A glycine in a helix is the most distinctive residue of this site on the antibiotic biosynthesis monooxygenase from Marinobacter: having no side chain, it leaves the backbone open to contact. The binder was a nanobody, numbered here sequentially along its chain. All structures, and every gain, loss or lack of change, are computational estimates rather than measurements.

Target: MIAREWKCRVPEAHSAGFTGYLYETGIKDSSATPGFLGAQIFRRSLPAKIELTLITYWDKLESIKAFAGNDISRARLYPEDEVYELEPDLSVQHYEVIEHQFSAEQRG

Starting nanobody: QVQLVESGGGLVQAGGSLRLSCAASGFTSKTPNSYWYRQAPGKEREWVAAIGRIFGIAEYADSVKGRFTISRDNAKNTVYLQMNSLKPEDTAVYYCYVILGKQYWGQGTQVTVSA

A model of the two together, with the target as the first chain:
């Protein structure tokens, strides 16, 4: 399993709207691509801005090419990103997922 | 085409409440990302609150947190700003602003808070 990590920043005013836009673009397009396994959006506060991190999970690197093109290290940006005053990372990192564990009910 | 009509502004004493409405028309099947901005005389327009269309997440400027609440009624295509515990510093023209593919601004409604 491969994790694809993309980071960006938006003004606080655009955080809620851009989170929805990420779902409609990056996540929806990824989820329609064979080999997609799941996604998460992380949020943290910075001075005057919000940082968002999109993590997508894939069965293998080759599957990501159908979404991101042959150079998978490049971010896939969308035409309306500028409306949200997006500051995108242009590069994307990929990780082999060694282990993940979630508790169903936090039973310990 | 797309039209935004704000209402609910007026004169109110400090400590009072007002509810602003923004009625949207011209959107066929989607609720837009919706925002309130305000502009006081001699100042730049500043963001007040936002509500996302997909998840309904609300965000607020620090100056209004705990006093203002943004909400929406999808059946009426209307966004609200409930303003409680109003201060003279809240005096401004309040603008509705929406994003759905494009950006759209309302004409503004005046809110005046007297001491």
């Amino acid at each position: 399993m491969i994790a694809r990590e993309w980071k960006c920043r938006v003004p606080e005013a655009h955080s809620a709207g851009f989170t929805g836009y990420l779902y409609e673009t990056g996540i929806k397009d990824s989820s329609a691509t064979p080999g997609f396994l799941g996604a998460q959006i992380f949020r943290r506060s910075l001075p005057a801005k919000i940082e968002l991190t999109l993590i997508t999970y894939w069965d293998k690197l080759e599957s990501i090419k159908a979404f991101a093109g042959n150079d998978i290290s490049r971010a896939r940006l969308y035409p309306e990103d500028e409306v949200y005053e997006l500051e995108p990372d242009l590069s994307v990192q990929h990780y082999e997922v060694i282990e993940h564990q979630f508790s169903a009910e936090q039973r310990g | 085409q797309v039209q935004l009509v704000e209402s609910g502004g007026g004169l109110v004493q400090a400590g009072g409440s007002l509810r602003l409405s923004c009625a949207a028309s011209g959107f066929t099947s989607k609720t837009p990302n919706s925002y309130w901005y305000r502009q006081a005389p001699g100042k730049e327009r500043e963001w007040v609150a936002a509500i996302g269309r997909i998840f309904g997440i609300a965000e607020y400027a620090d100056s209004v947190k705990g006093r203002f609440t943004i909400s929406r009624d999808n059946a009426k295509n209307t966004v609200y700003l409930q303003m409680n515990s109003l201060k003279p510093e809240d005096t401004a023209v309040y603008y509705c602003y929406v994003i759905l593919g494009k950006q759209y601004w309302g004409q503004g409604t005046q809110v005046t808070v007297s001491a």

That glycine, target G20, lay under the nanobody's CDR2, along with target T19, Y23 and E24. CDR1 reached target H14, G17 and Y84, while CDR3 met target V83 and Y84. Each mutant was made from, and compared with, the best design so far, called the template. Replacements always refer to the nanobody.

## F55M

F55 in CDR2 packed against target T19, G20 and Y23. Its replacement with methionine was expected to reduce affinity. No reliable binding pose emerged, perhaps because a flexible chain covers exposed helix backbone less well than a flat ring.

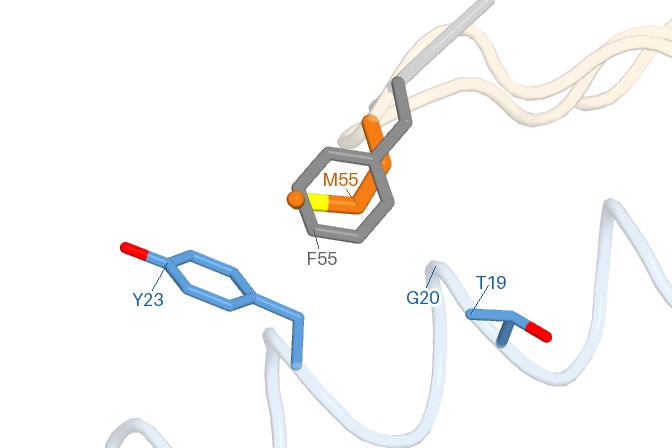
F55M beside target T19, G20 and Y23, with the old side chain gray, the new one orange and target residues blue. These views use one predicted model apiece and draw its polar contacts as dashes; the text counts only contacts that most of the models share.

## F55V

Valine was tried in place of the same ring over target T19, G20 and Y23. This too was expected to reduce affinity, and the complex could not be modelled with confidence. Valine is hydrophobic but probably too short to span the patch.

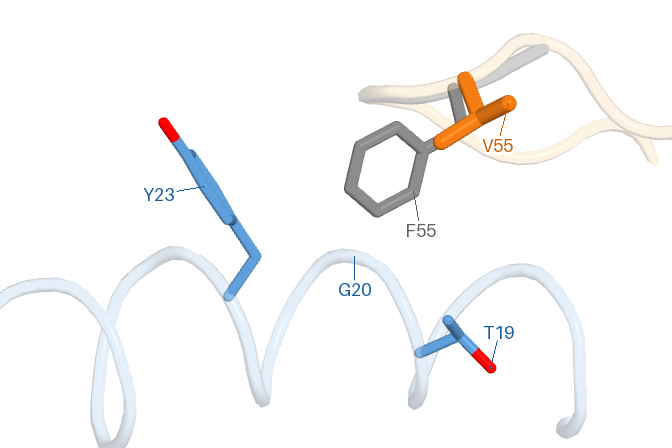
F55V laid onto the template's pose, with target T19, G20 and Y23.

## R53L

R53 in CDR2 formed a salt bridge with target E24. Leucine here was expected to reduce affinity. The mutant had no dependable pose, plausibly because leucine offers the carboxylate neither charge nor hydrogen bonds.

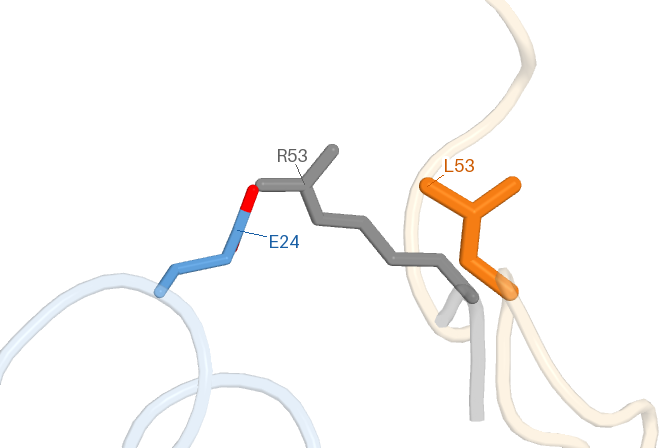
R53L laid onto the template's pose, with target E24.

## N33D

N33 in CDR1 rested on target G17 and hydrogen-bonded to target Y84. Aspartate was expected to enhance affinity, and the mutant became the template. D33 kept both contacts, so the contacts alone did not explain the gain, though a carboxylate may accept a stronger hydrogen bond from the tyrosine hydroxyl.

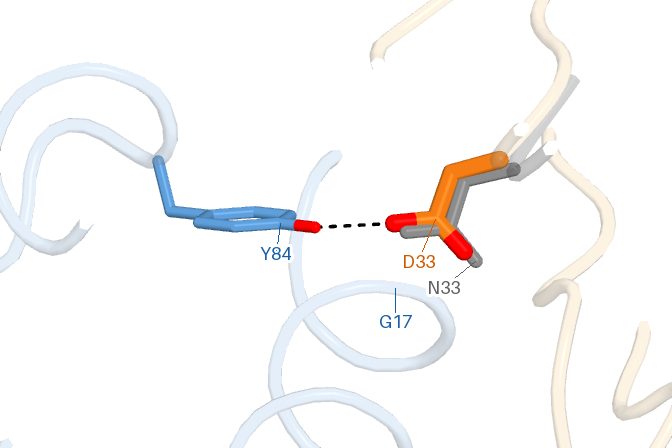
N33D with target G17 and Y84.

## G52S/F55L/Y97E

In CDR2, G52 grazed target A16 and G17, and F55 covered target T19, G20 and Y23. Y97 in CDR3 lightly touched target H14 and V83. Together, the replacements were expected to reduce affinity greatly, and no credible pose was found. Losing F55 fitted the earlier results, but crowding at 52 or the new charge at 97 could also have contributed.

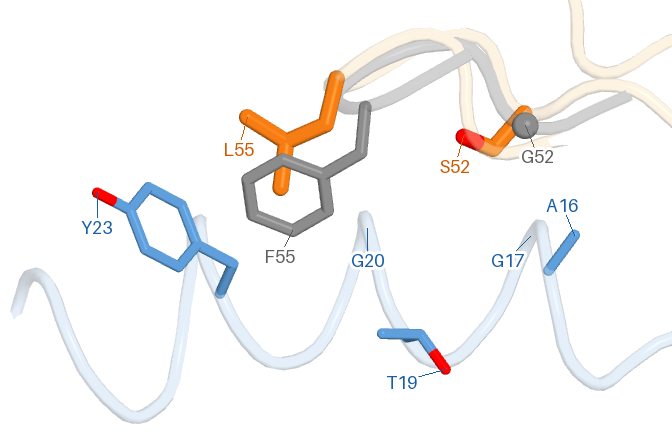
F55L and G52S with target A16, G17, T19, G20 and Y23.

## Y35I

Y35 in CDR1 packed against target H14 and hydrogen-bonded to it. Isoleucine was expected to enhance affinity and was carried forward. I35 packed on target A13, while nanobody Y97 settled against target H14. Nanobody Q103 lost its packing on target V83, and framework D62 was no longer close to the like-charged target E12. A better fit and less repulsion may have outweighed the lost hydrogen bond.

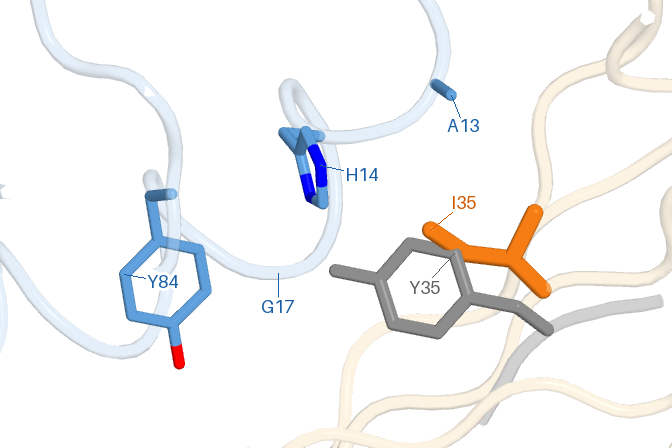
Y35I with target A13, H14, G17 and Y84.

## I54V/I57T

In CDR2, I54 lay against target G20 and E24, and I57 against target A16. The pair was expected to enhance affinity and joined the template. V54 kept both contacts, T57 only brushed target A16, and nanobody R53 lost a hydrogen bond it had been making to target Y84. These changes did not account for the gain, and neither replacement was tested alone.

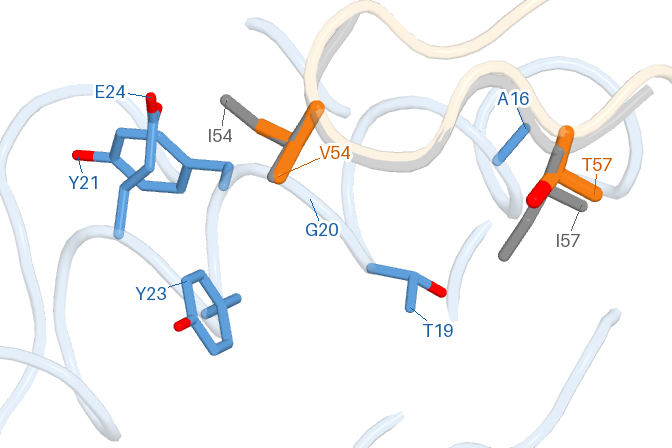
I54V and I57T with target A16, T19, G20, Y21, Y23 and E24.

## G101K

G101 in CDR3 made only glancing contact with target E80 and V83. Lysine was expected to leave affinity about the same and was not kept. K101 packed on target E80 without forming a salt bridge, which may explain why the opposite charge brought no clear benefit.

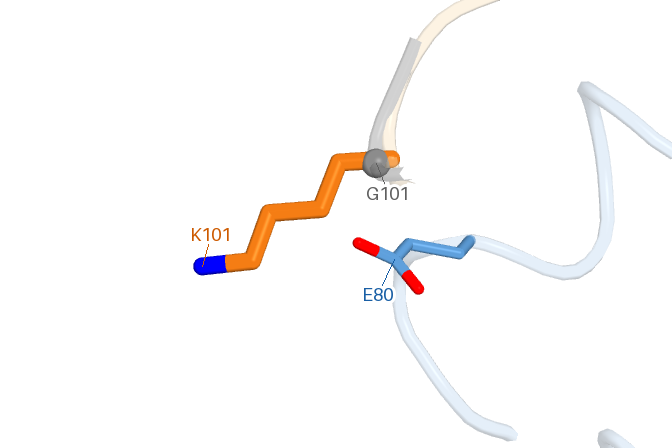
G101K with target E80.

## I99W

I99 in CDR3 packed on target V83 and Y84. Tryptophan was expected to reduce affinity. W99 packed on target E80 and V83, and both it and nanobody R53 hydrogen-bonded to target Y84. The bulky ring no longer packed on that tyrosine, so the compact isoleucine may simply have fitted better.

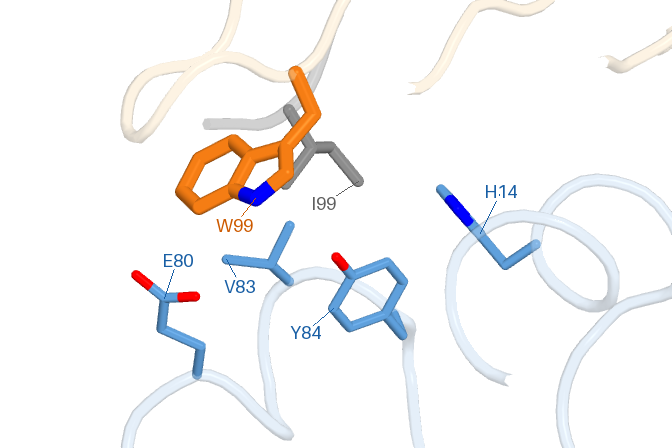
I99W with target H14, E80, V83 and Y84.

## R53M/E59L

R53 paired with target E24, while E59, also in CDR2, paired with target R43 and packed on target A16. A large reduction in affinity was expected for this mutant. It gave no trustworthy pose, probably because hydrophobic side chains could sustain neither salt bridge, although the share of each replacement was unknown.

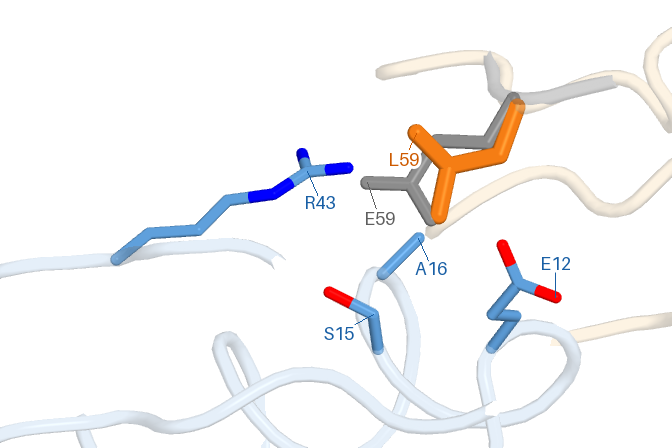
E59L laid onto the template's pose, with target E12, S15, A16 and R43.

## F55T

Threonine replaced the ring spanning target T19, G20 and Y23. It was expected to reduce affinity sharply. T55 retained only target Y23. Nanobody V54 also reached that tyrosine and R53 regained its hydrogen bond to target Y84, but these apparently could not make up for the lost cover over target T19 and G20.

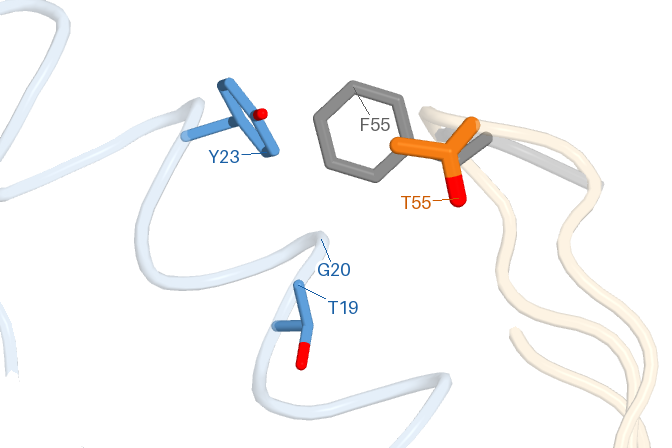
F55T with target T19, G20 and Y23.

## P32Y/L100R/Q103S

P32 in CDR1 and L100 in CDR3 had no steady contact with the target, and Q103 in CDR3 just grazed target V83. The combination was expected to enhance affinity and became the template. Y32 and R100 made no steady contact either, and S103 remained marginal. The contacts left the gain unexplained; loop shape or overall charge may have played a part.

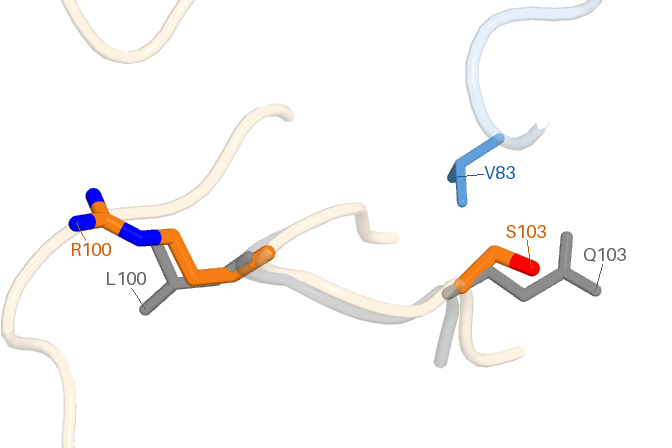
Q103S and L100R with target V83.

## E59W

E59 packed on target A16 and formed a salt bridge with target R43. With tryptophan there, affinity was expected to fall. W59 lay against target R43 and I50, but this packing seemed a poor substitute for the charge pair.

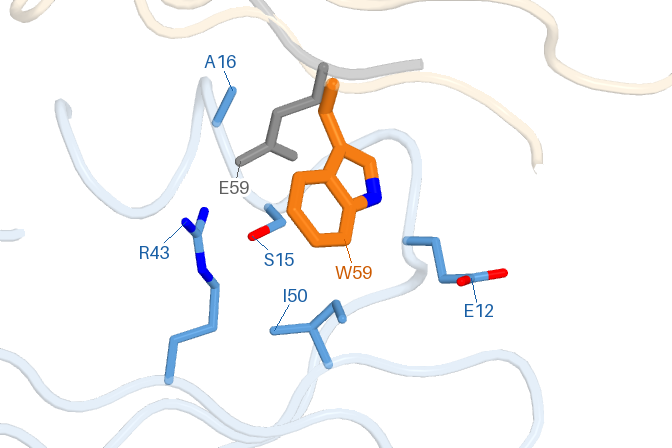
E59W with target E12, S15, A16, R43 and I50.

## G52T

G52 sat in faint contact with target A16 and G17. Threonine was expected to reduce affinity greatly. T52 packed on both, but nanobody D33 lost its packing on target G17, I35 on target H14, and F55 on target T19. The added side chain probably wedged the nanobody away from the helix.

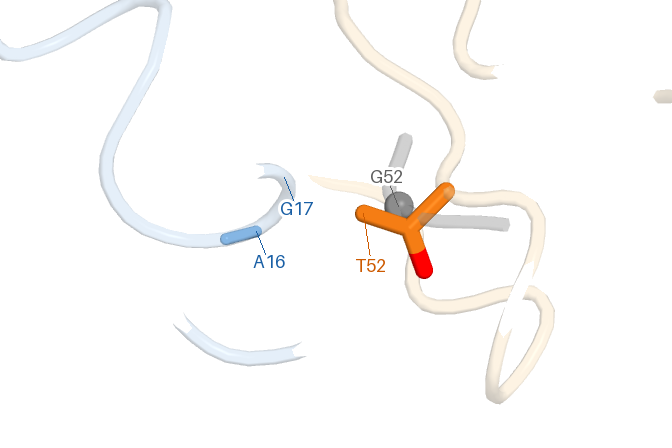
G52T with target A16 and G17.

## D33N/A50I/G101L

D33 packed on target G17 and Y84 and hydrogen-bonded to the latter. A50 in CDR2 skimmed target A13, and G101 skimmed target E80 and V83. The three replacements were expected to reduce affinity substantially, and the pose was uncertain. D33N undid an earlier gain and I50 may have crowded the helix, but their effects could not be separated from that of G101L.

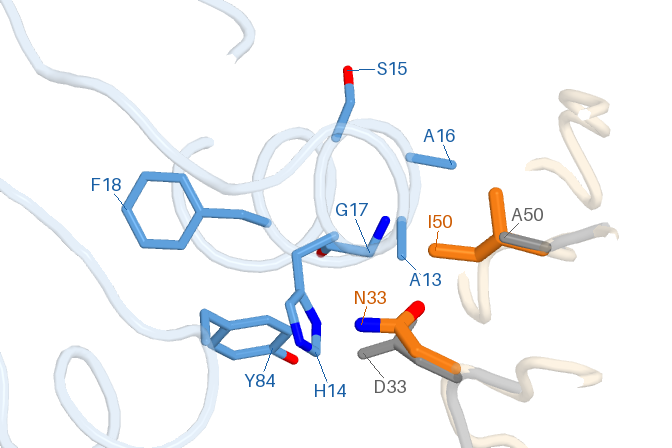
D33N and A50I laid onto the template's pose, with target A13, H14, S15, A16, G17, F18 and Y84.

## E59H/I99M

E59 engaged target A16 and R43, and I99 rested on target V83 and Y84. A steep reduction in affinity was expected from the pair. H59 packed on target S15, A16 and R43, with a hydrogen bond replacing the salt bridge. M99 kept its predecessor's contacts and added target H14, which nanobody I35 lost. Either the missing charge or the rearranged packing could have been responsible.

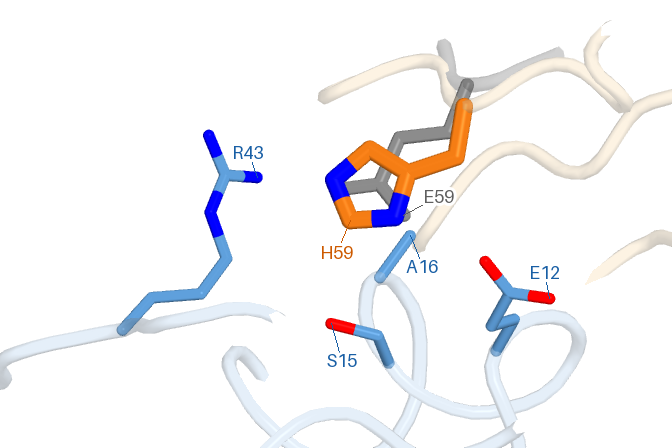
E59H with target E12, S15, A16 and R43.

## A50Y/F55W/E59M

A50 lightly touched target A13, F55 covered target T19, G20 and Y23, and E59 met target A16 and R43. This mutant was expected to reduce affinity greatly, and no convincing pose was obtained. It added bulk at two positions and removed the salt-bridging glutamate, so it did not show whether tryptophan alone could serve at 55.

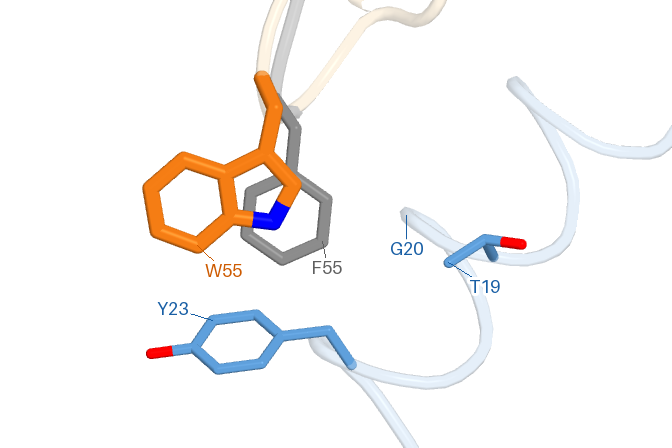
F55W laid onto the template's pose, with target T19, G20 and Y23.

## S29G

S29 in CDR1 made no lasting contact with the target. Little change in affinity was expected with glycine, and the template was retained. G29 made no steady contact either, consistent with a position outside the interface.

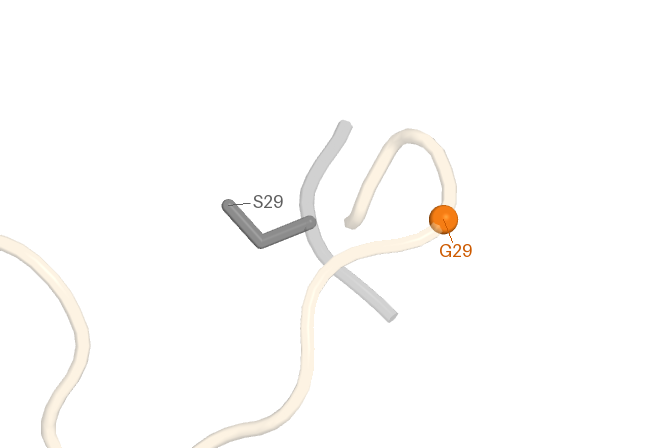
S29G, with the template laid onto the new pose and no target residue near enough to be drawn.

## What the predictions favored

The best design carried P32Y/N33D/Y35I/I54V/I57T/L100R/Q103S. It had a confidently modelled interface and was expected to enhance affinity greatly over the starting nanobody.

Final nanobody: QVQLVESGGGLVQAGGSLRLSCAASGFTSKTYDSIWYRQAPGKEREWVAAIGRVFGTAEYADSVKGRFTISRDNAKNTVYLQMNSLKPEDTAVYYCYVIRGKSYWGQGTQVTVSA

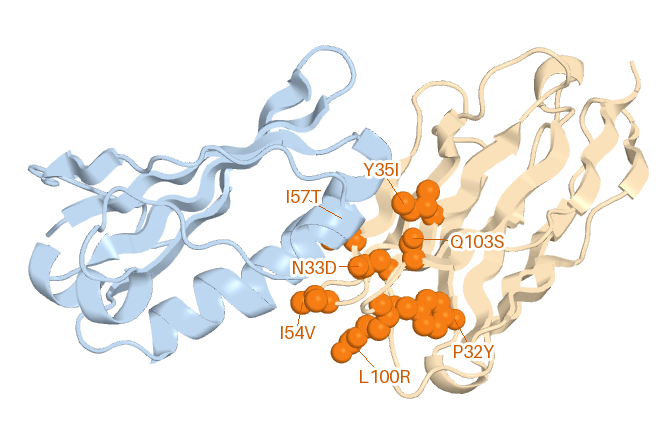
The final complex, with the target pale blue, the nanobody pale orange and side chains that differ from the start as orange spheres.

The predictions favored a close fit along the target helix, with phenylalanine at nanobody position 55 over target T19, G20 and Y23, and glycine at 52 beside target A16 and G17. They also favored two charge pairs, nanobody R53 with target E24 and nanobody E59 with target R43.

Around target Y84, they preferred aspartate at nanobody position 33 for hydrogen bonding and isoleucine at 99 for packing. Isoleucine at 35 suited target A13 and H14. Nanobody W47, V54 and Y97 completed the interface, though none was varied alone.

The changes to avoid were smaller or flexible substitutes for F55, uncharged residues in either salt bridge, and added bulk at 52 or 99. Extra contacts were no guide in themselves, especially when they came at the cost of existing packing or a charge pair.